Reading the interface of a minibinder for a tetratricopeptide repeat protein

The binder covers a broad surface of helices and adjoining loops on a tetratricopeptide repeat protein from Alphaproteobacteria, where aromatic and aliphatic side chains lie among lysines and arginines. Every structure and binding outcome here comes from computation rather than experiment.

Target sequence: MLELVSEPDTINFGDLPEEIDALLQQGVAAYRRDHVRADRLFRQALAAAPQQLPTYFCLYKIHTYQGHLDEAKAVAELGLAEAARQAGWPADWRRWVPHDPLPDGAGRFALYTLKALAFIHLRNNDSTSAANMLGALRRLDPTGAVGWPVVAALAEGIGSE

Starting minibinder, 63 residues: MIEKLLKEYKKDKPNRFKIALKMVKELVKNPGYSPKTKEIVEDIAFDVLDDIGERFVELLPLN

The two are predicted to dock like this:
């Protein structure tokens, strides 16, 4: 395993205010050794700028990795709602329609977040919700550009128990 | 076999989708893998083809 210091130390979160980017980078750097500090830094960024979508991403990722699935779900739902609002899409993902080409920006984030929610539900033993979300992703992202088919393969294996 | 696929996954970025899919299919078919290995493969399934998520994977402690 290469040392963290000897690899790229930052994530490209796109076009963020400098103060928000700094908080997210500090949270990423803290995560391996201090999950509580990472969460605090990300939540500080969320409070300061709730429209910055990468903050929701950071929060639901770290809580999913830690198995804090209720918290991961809650944050992912907030991120989904904010991404849909920015994209001009219905709040209800069941009403989303496919776009060609696949959207960028907030729309792309919304699709990634729906995949994340499907995974979170799957890890939380809610195969029905996961299957419904994956079914929507099959329609919305038929080429699998946001990676949902790998989650679908996992879901099929779990469901066959 | 998943250990080999994990090494390939880290090195072969253009093929990460294909490699991740192989790992998940292997995990599903063979229930003998440790809970740690299952968690790692599931987290990869969570992160693959997500531009930001794939960078998180590079920062996570993978075996």
């Amino acid at each position: 395993m290469l040392e963290l210091v000897s690899e790229p130390d930052t994530i490209n979160f796109g076009d963020l205010p400098e103060e928000i980017d700094a908080l997210l980078q500090q949270g990423v750097a803290a995560y391996r050794r201090d999950h509580v500090r990472a969460d605090r830094l990300f939540r500080q960024a969320l409070a300061a700028a709730p429209q910055q979508l990468p903050t929701y991403f950071c929060l639901y990722k770290i809580h999913t990795y830690q198995g804090h699935l209720d918290e991961a779900k809650a944050v992912a739902e907030l991120g989904l709602a904010e991404a849909a609002r920015q994209a001009g899409w219905p709040a209800d993902w069941r009403r989303w329609v496919p776009h060609d080409p696949l959207p960028d920006g907030a729309g792309r984030f919304a699709l990634y977040t729906l995949k994340a929610l499907a995974f979170i539900h799957l890890r939380n033993n809610d195969s029905t919700s996961a299957a419904n979300m994956l079914g929507a992703l099959r329609r919305l992202d038929p080429t699998g550009a946001v990676g949902w088919p790998v989650v679908a393969a996992l879901a099929e294996g779990i469901g066959s128990e | 076999m998943i250990e080999k696929l994990l090494k390939e996954y880290k090195k072969d970025k253009p093929n990460r989708f294909k490699i991740a899919l192989k790992m998940v299919k292997e995990l599903v078919k063979n229930p003998g893998y440790s809970p740690k290995t299952k968690e790692i493969v599931e987290d990869i399934a969570f992160d693959v083809l997500d531009d930001i998520g794939e960078r998180f994977v590079e920062l996570l402690p993978l075996n």

The binder meets this surface with helices 2, 3 and 4 and the loop joining the last two. Each step makes replacements in the current lead, which at first is the starting design.

Step 1. What does F46L do in binder helix 3?

Result: Predicted affinity falls. The phenylalanine lies among target Y60, K61, T64, Y65, A116 and F119, whereas leucine no longer reaches Y60, K61 or Y65. The salt bridge from binder D50 to target K61 also goes. The smaller side chain probably underfills the pocket.

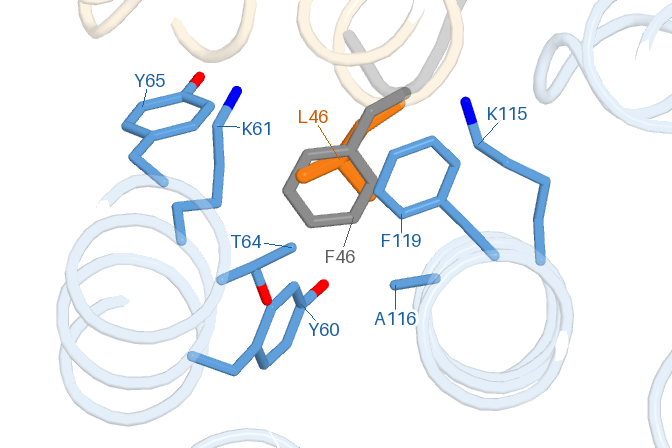
F46L near target Y60, K61, Y65 and F119, with the old side chain gray, the new one orange and target residues blue. In every panel, a dashed line is a polar contact in that particular model; the text counts only contacts that most of the models share.

Step 2. How does F46W fare in the same pocket?

Result: It is strongly disfavored by the calculation, which finds no reliable placement for the binder. Taken with leucine, this suggests a pocket that suits phenylalanine's size and shape. F46 stays.

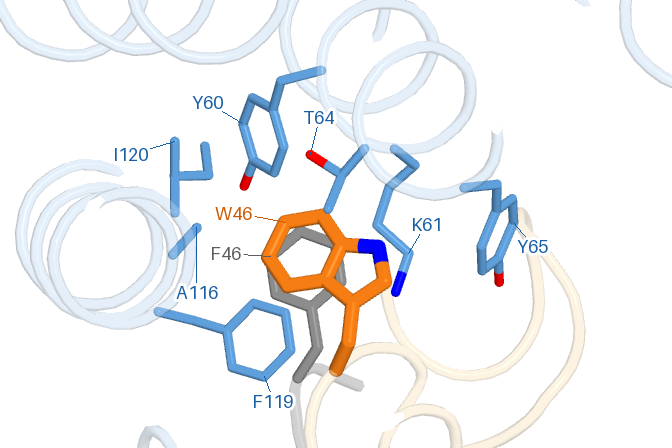
F46W among target Y60, T64, Y65, A116 and F119.

Step 3. What follows from L27I in helix 2 together with P61I in helix 4?

Result: The predicted effect is positive, and both replacements enter the current lead. Binder position 27 only grazes target L154, before and after. Position 61 trades a faint contact with target R32 for packing against Y65, and the backbone of binder N63 gains a hydrogen bond to target R32, although some packing elsewhere is lost. Covering the tyrosine ring plausibly helps, but neither replacement is tested alone.

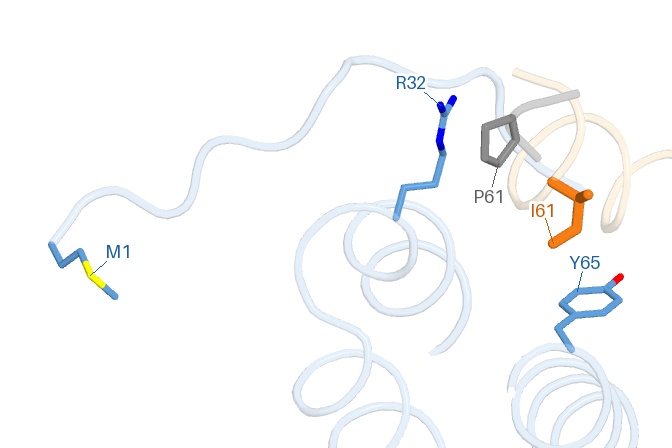
P61I with target M1, R32 and Y65.

Step 4. How does helix 4 respond to R55D with L60V?

Result: The pair lowers predicted affinity. Aspartate still rests against target I11 but lacks the arginine's hydrogen bond to the backbone of target T10. Valine keeps target Y31 and Y65 while losing V28. Either shortened side chain could be responsible.

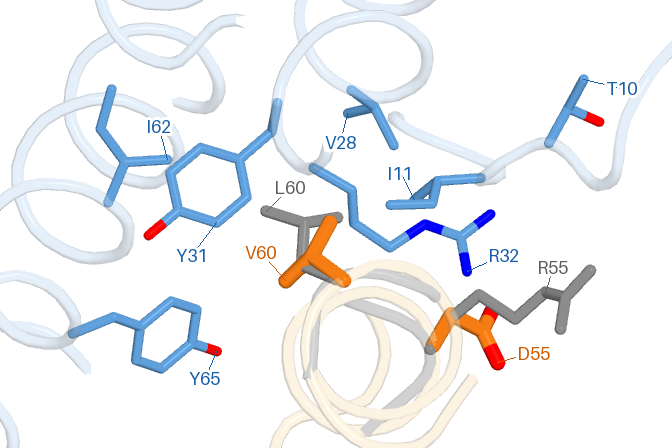
R55D and L60V near target T10, I11, V28, Y31 and Y65.

Step 5. What about R55K alone?

Result: The predicted effect is neutral, and the current lead keeps R55. Lysine also lies against target I11, and hydrogen bonds to the target backbone at P8 instead of T10. Either long, positive donor seems able to serve this target loop.

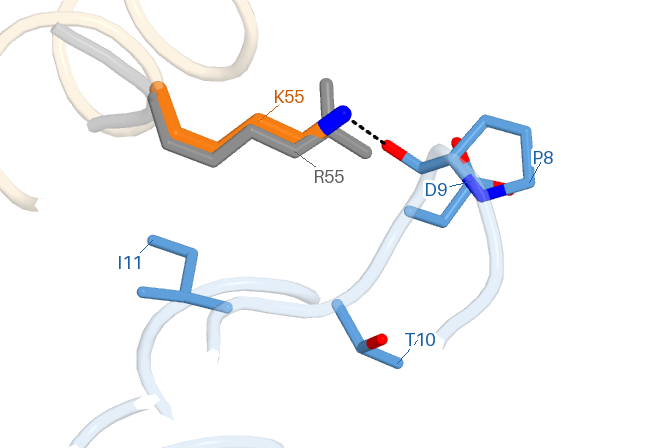
R55K beside target P8, D9, T10 and I11.

Step 6. What happens with L49N and D50W in the binder's loop?

Result: Predicted affinity falls sharply. In the current lead, L49 touches target G147 and its backbone hydrogen bonds to target Y112, against which binder D50 also rests. The variant has no dependable bound structure, so the damage cannot be traced to a particular contact or replacement.

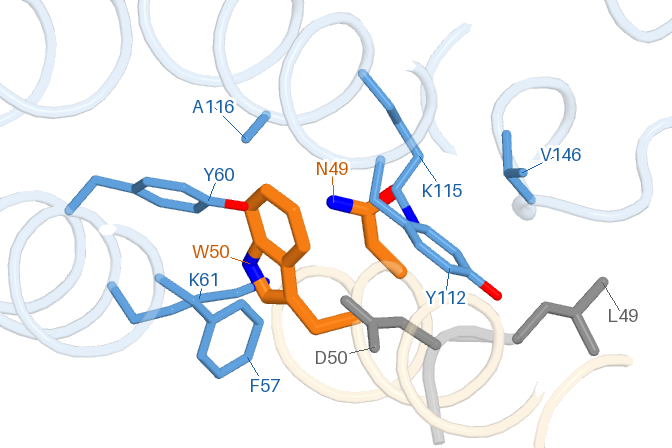
L49N and D50W, overlaid on the earlier pose, near target F57, K61 and Y112.

Step 7. How do L59V and L60V fare together in helix 4?

Result: The calculation disfavors them. Binder position 59 keeps target D9 but loses I11, and position 60 again loses target V28. Valine is shorter than leucine and less suited to a helix, and either property may matter.

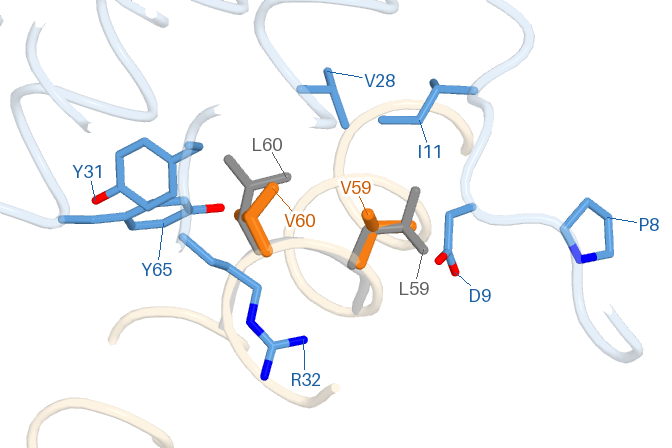
L59V and L60V with target D9, I11, V28 and Y31.

Step 8. What does D50M do on its own in the loop?

Result: The predicted effect is strongly negative, and the binder's position becomes uncertain. Aspartate sits against target Y112 and, in the starting model, pairs with target K61. Methionine is longer and uncharged, so it may suit neither the nearby lysine nor the loop's shape.

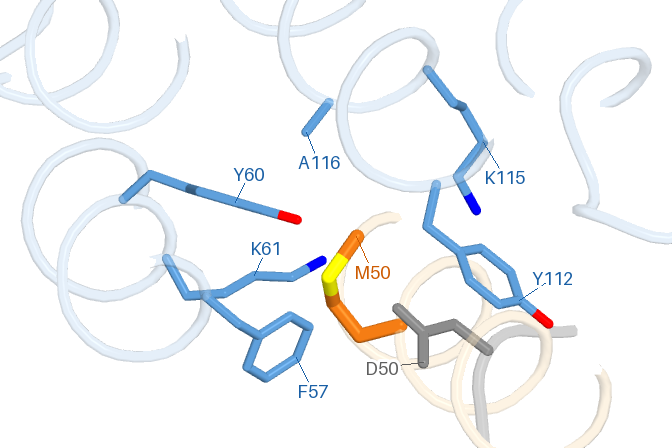
D50M, overlaid on the earlier pose, near target F57, K61 and Y112.

Step 9. What comes of E42F in helix 3 plus V57A in helix 4?

Result: Predicted affinity falls. The new phenylalanine keeps contact with target F119 and L154 and leans on R123, but cannot form the glutamate's salt bridge to that arginine. Binder D43 loses its bridge to it too. Position 57 only skims target Y65 either way, so lost charge pairing is a likely cause, though the pair does not isolate it.

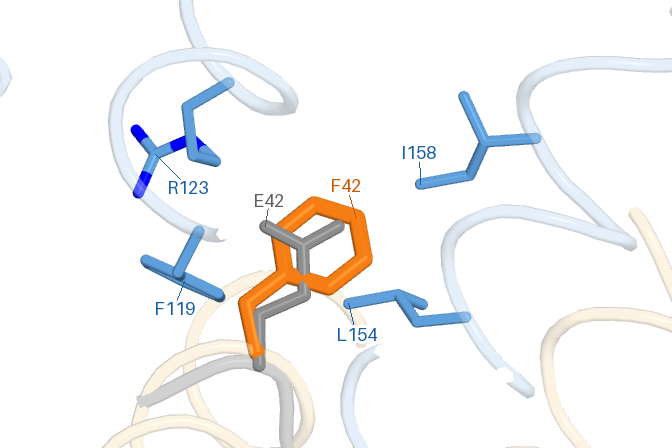
E42F beside target F119, R123 and L154.

Step 10. And E42Q by itself?

Result: This replacement is heavily disfavored by the calculation. Glutamine preserves the packing against target F119 and L154 but loses the salt bridge to R123, which points to the charge as important. The smaller loss in step 9 might reflect partial compensation by the ring's packing.

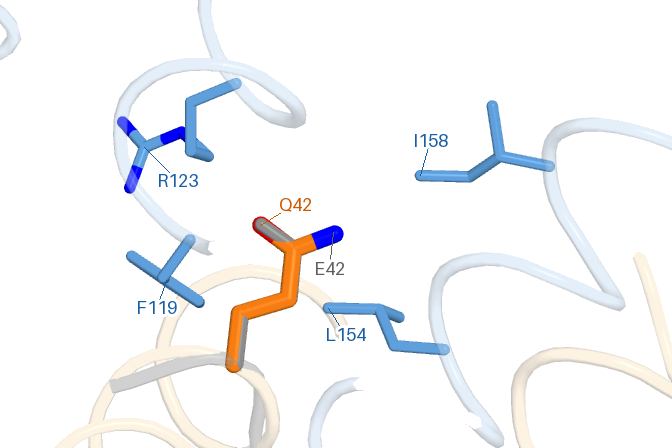
E42Q with target F119, R123 and L154.

Step 11. What is the effect of F56W in helix 4?

Result: The predicted effect is negative. Tryptophan retains the phenylalanine's target neighbors, I11, V28, F57, C58, K61, I62 and Y65, and adds target F42. Nearby contacts rearrange, however: despite some gains, binder L60 leaves target Y65 and binder N63 loses its hydrogen bond to target R32. The bigger ring may nudge the helix into a poorer fit.

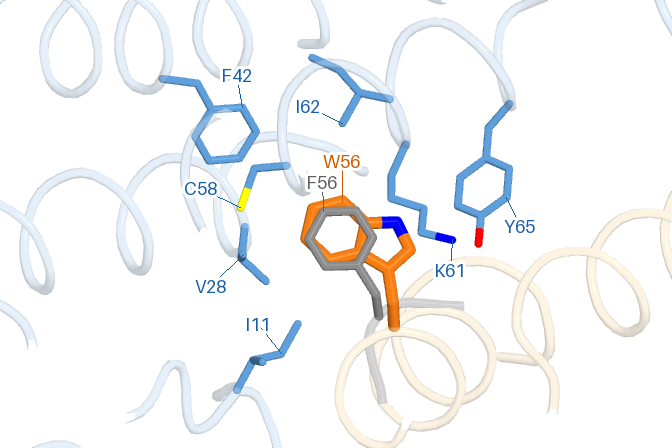
F56W among target I11, V28, F42, C58 and Y65.

Step 12. How does A45L in helix 3 combine with L60G in helix 4?

Result: Predicted affinity drops steeply, and no trustworthy complex emerges. Binder A45 lies at the edge of contact with target K115, V150 and V151, where leucine might crowd. Glycine removes the side chain that meets target V28, Y31 and Y65, and may loosen the helix. The two effects cannot be separated.

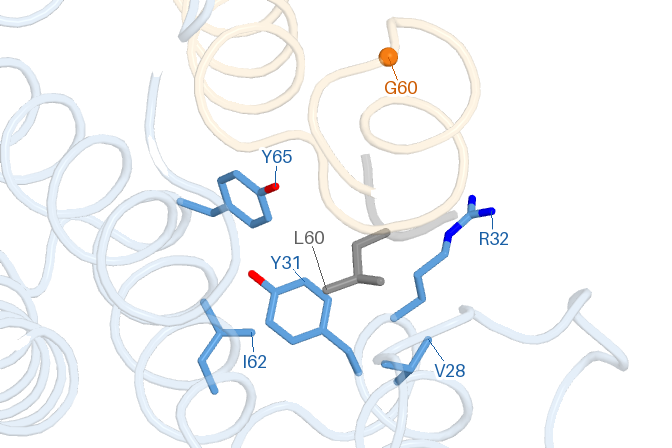
L60G, overlaid on the earlier pose, near target V28, Y31 and Y65.

Step 13. What if A45W is paired with D50W?

Result: The calculation strongly disfavors the pair and cannot settle on a bound arrangement. Bulky rings replace small residues near target V150 and Y112, respectively. Crowding is plausible, but since changing D50 alone is already costly, this says little about position 45.

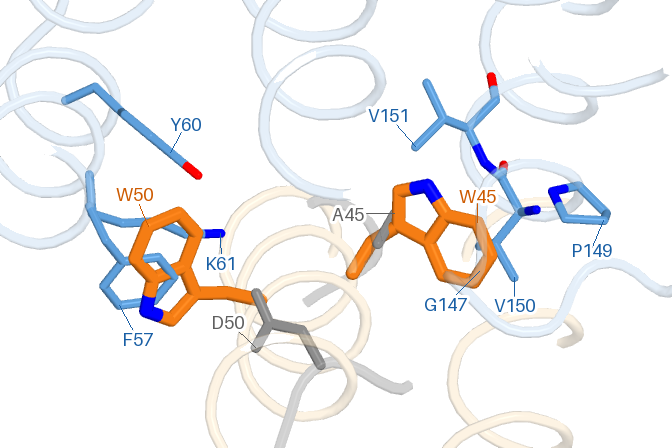
A45W and D50W, overlaid on the earlier pose, near target F57, K61, V150 and V151.

Step 14. How does the loop take D50Y alone?

Result: There is a large fall in predicted affinity, with the binder's placement again unresolved. Both a flexible and an aromatic replacement now fare badly alone, suggesting that the site beside target Y112 and K61 prefers a short acidic residue.

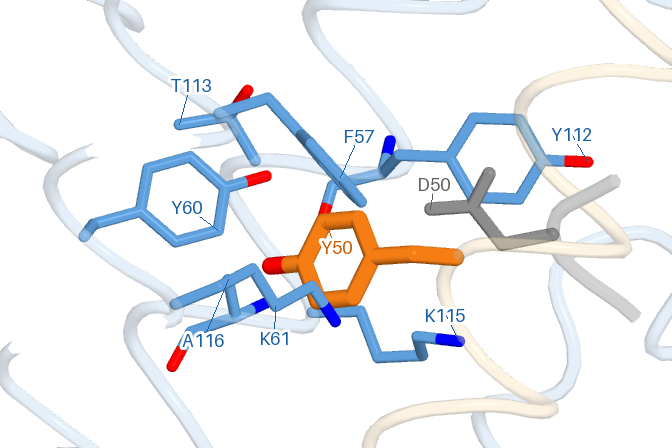
D50Y, overlaid on the earlier pose, near target F57, K61 and Y112.

Step 15. What does D51P do at the start of helix 4?

Result: Predicted affinity rises sharply, and P51 joins the current lead. The aspartate has no lasting contact with the target, while proline rests against target Y112. Binder D47 gives up some packing against target K61. Proline is often comfortable in a helix's first turn, and here it may steady the junction with the loop as well as offering nonpolar surface to the tyrosine.

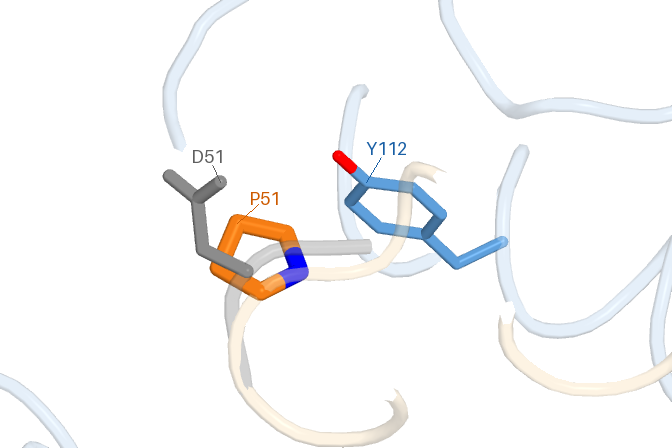
D51P beside target Y112.

Step 16. How does I61M fare near the other end of that helix?

Result: Its predicted effect is large and negative. Both side chains lie against target Y65, so the contacts do not explain the difference. I61 stays.

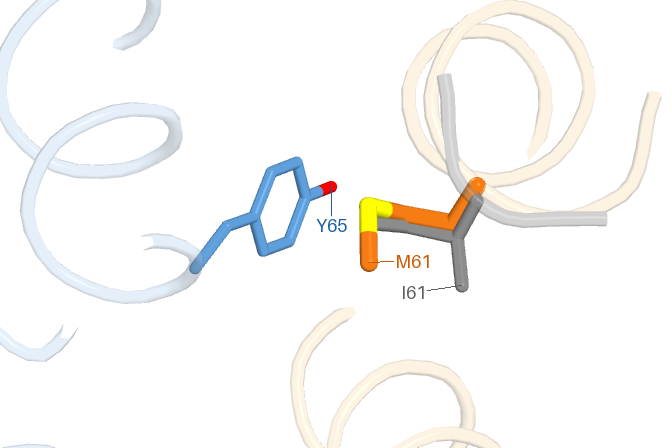
I61M beside target Y65.

Step 17. What happens with I27W in helix 2?

Result: Predicted affinity falls a long way. Where isoleucine hardly reaches target L154, tryptophan presses against both L154 and I158. Meanwhile binder V24 loses target V150, and the backbone of binder V48 loses its hydrogen bond to target K115. The added bulk may lever neighboring parts of the binder out of place.

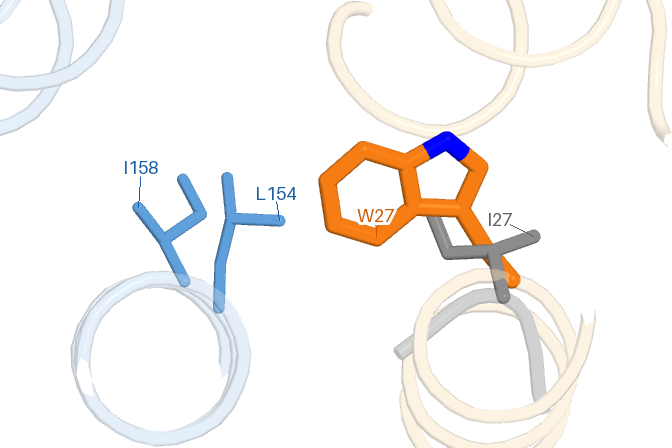
I27W near target L154 and I158.

Step 18. What follows from D43L in helix 3?

Result: It is favored by the calculation and enters the current lead. Leucine gives up the aspartate's salt bridge to target R123, keeps target Y65 and adds F119. Binder E39 now pairs with that arginine, and binder A45 settles against target V150. A nonpolar side chain seems to suit the space between the aromatic rings, with a neighboring acid taking over the charge pairing.

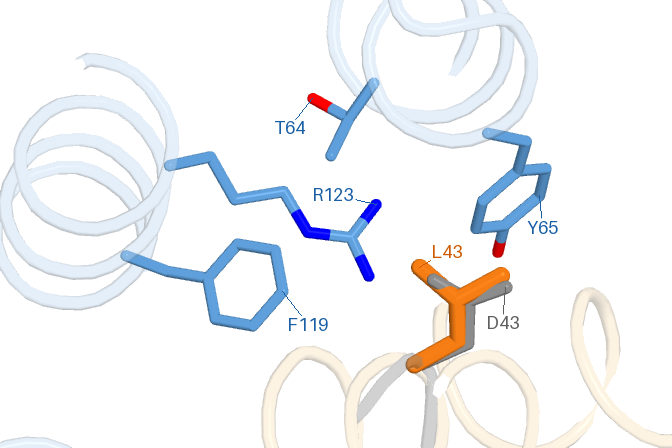
D43L among target T64, Y65, F119 and R123.

Step 19. What does P51K do at the head of helix 4?

Result: The predicted effect is strongly negative, so proline stays. Lysine loses target Y112 and finds no stable partner, and a new hydrogen bond from the backbone of binder V57 to target Y65 does not make up for it. Since both aspartate and lysine trail proline, its ring and rigidity probably matter more here than charge.

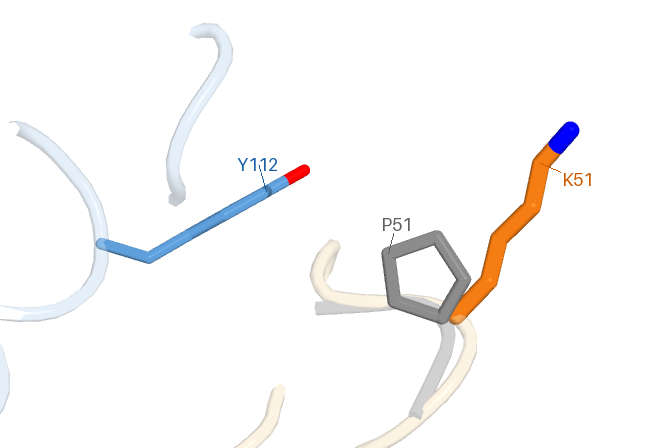
P51K beside target Y112.

The best design overall is the one from step 18, carrying L27I, D43L, D51P and P61I. Its predicted affinity is far above that of the start, and its interface is modelled with confidence.

Final sequence: MIEKLLKEYKKDKPNRFKIALKMVKEIVKNPGYSPKTKEIVELIAFDVLDPIGERFVELLILN

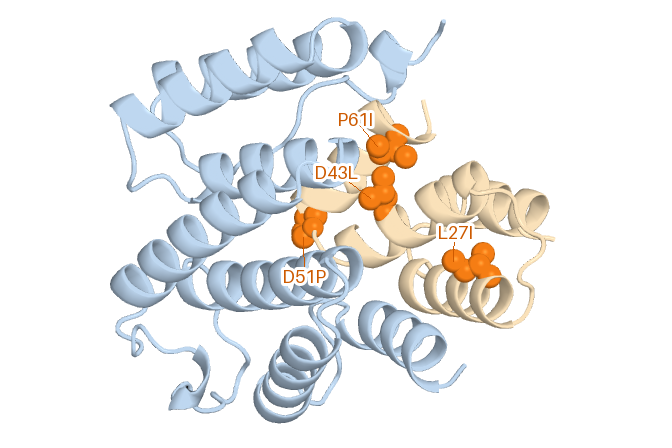
The whole final complex, with the target pale blue, the binder pale orange and side chains that differ from the start as orange spheres.

For this target, the predictions favor phenylalanines at binder positions 46 and 56, surrounded by closely fitting nonpolar residues: leucine at 43 against target Y65 and F119, proline at 51 against target Y112, and isoleucine at 61 against target Y65. Leucines at 59 and 60 look worth keeping, though they are only tested in paired replacements. Binder F17, A20, L21 and V24 cover the patch around target V150 and are never varied.

Among polar residues, the predictions favor glutamate at 42 facing target R123, aspartate at 50 near target K61, and arginine or lysine at 55 to reach the target backbone. They disfavor removing either of those acids, shrinking F46, or putting methionine at 61 or a charged residue at 51. They also disfavor tryptophan at 27, 46 or 56, even where it touches more of the target.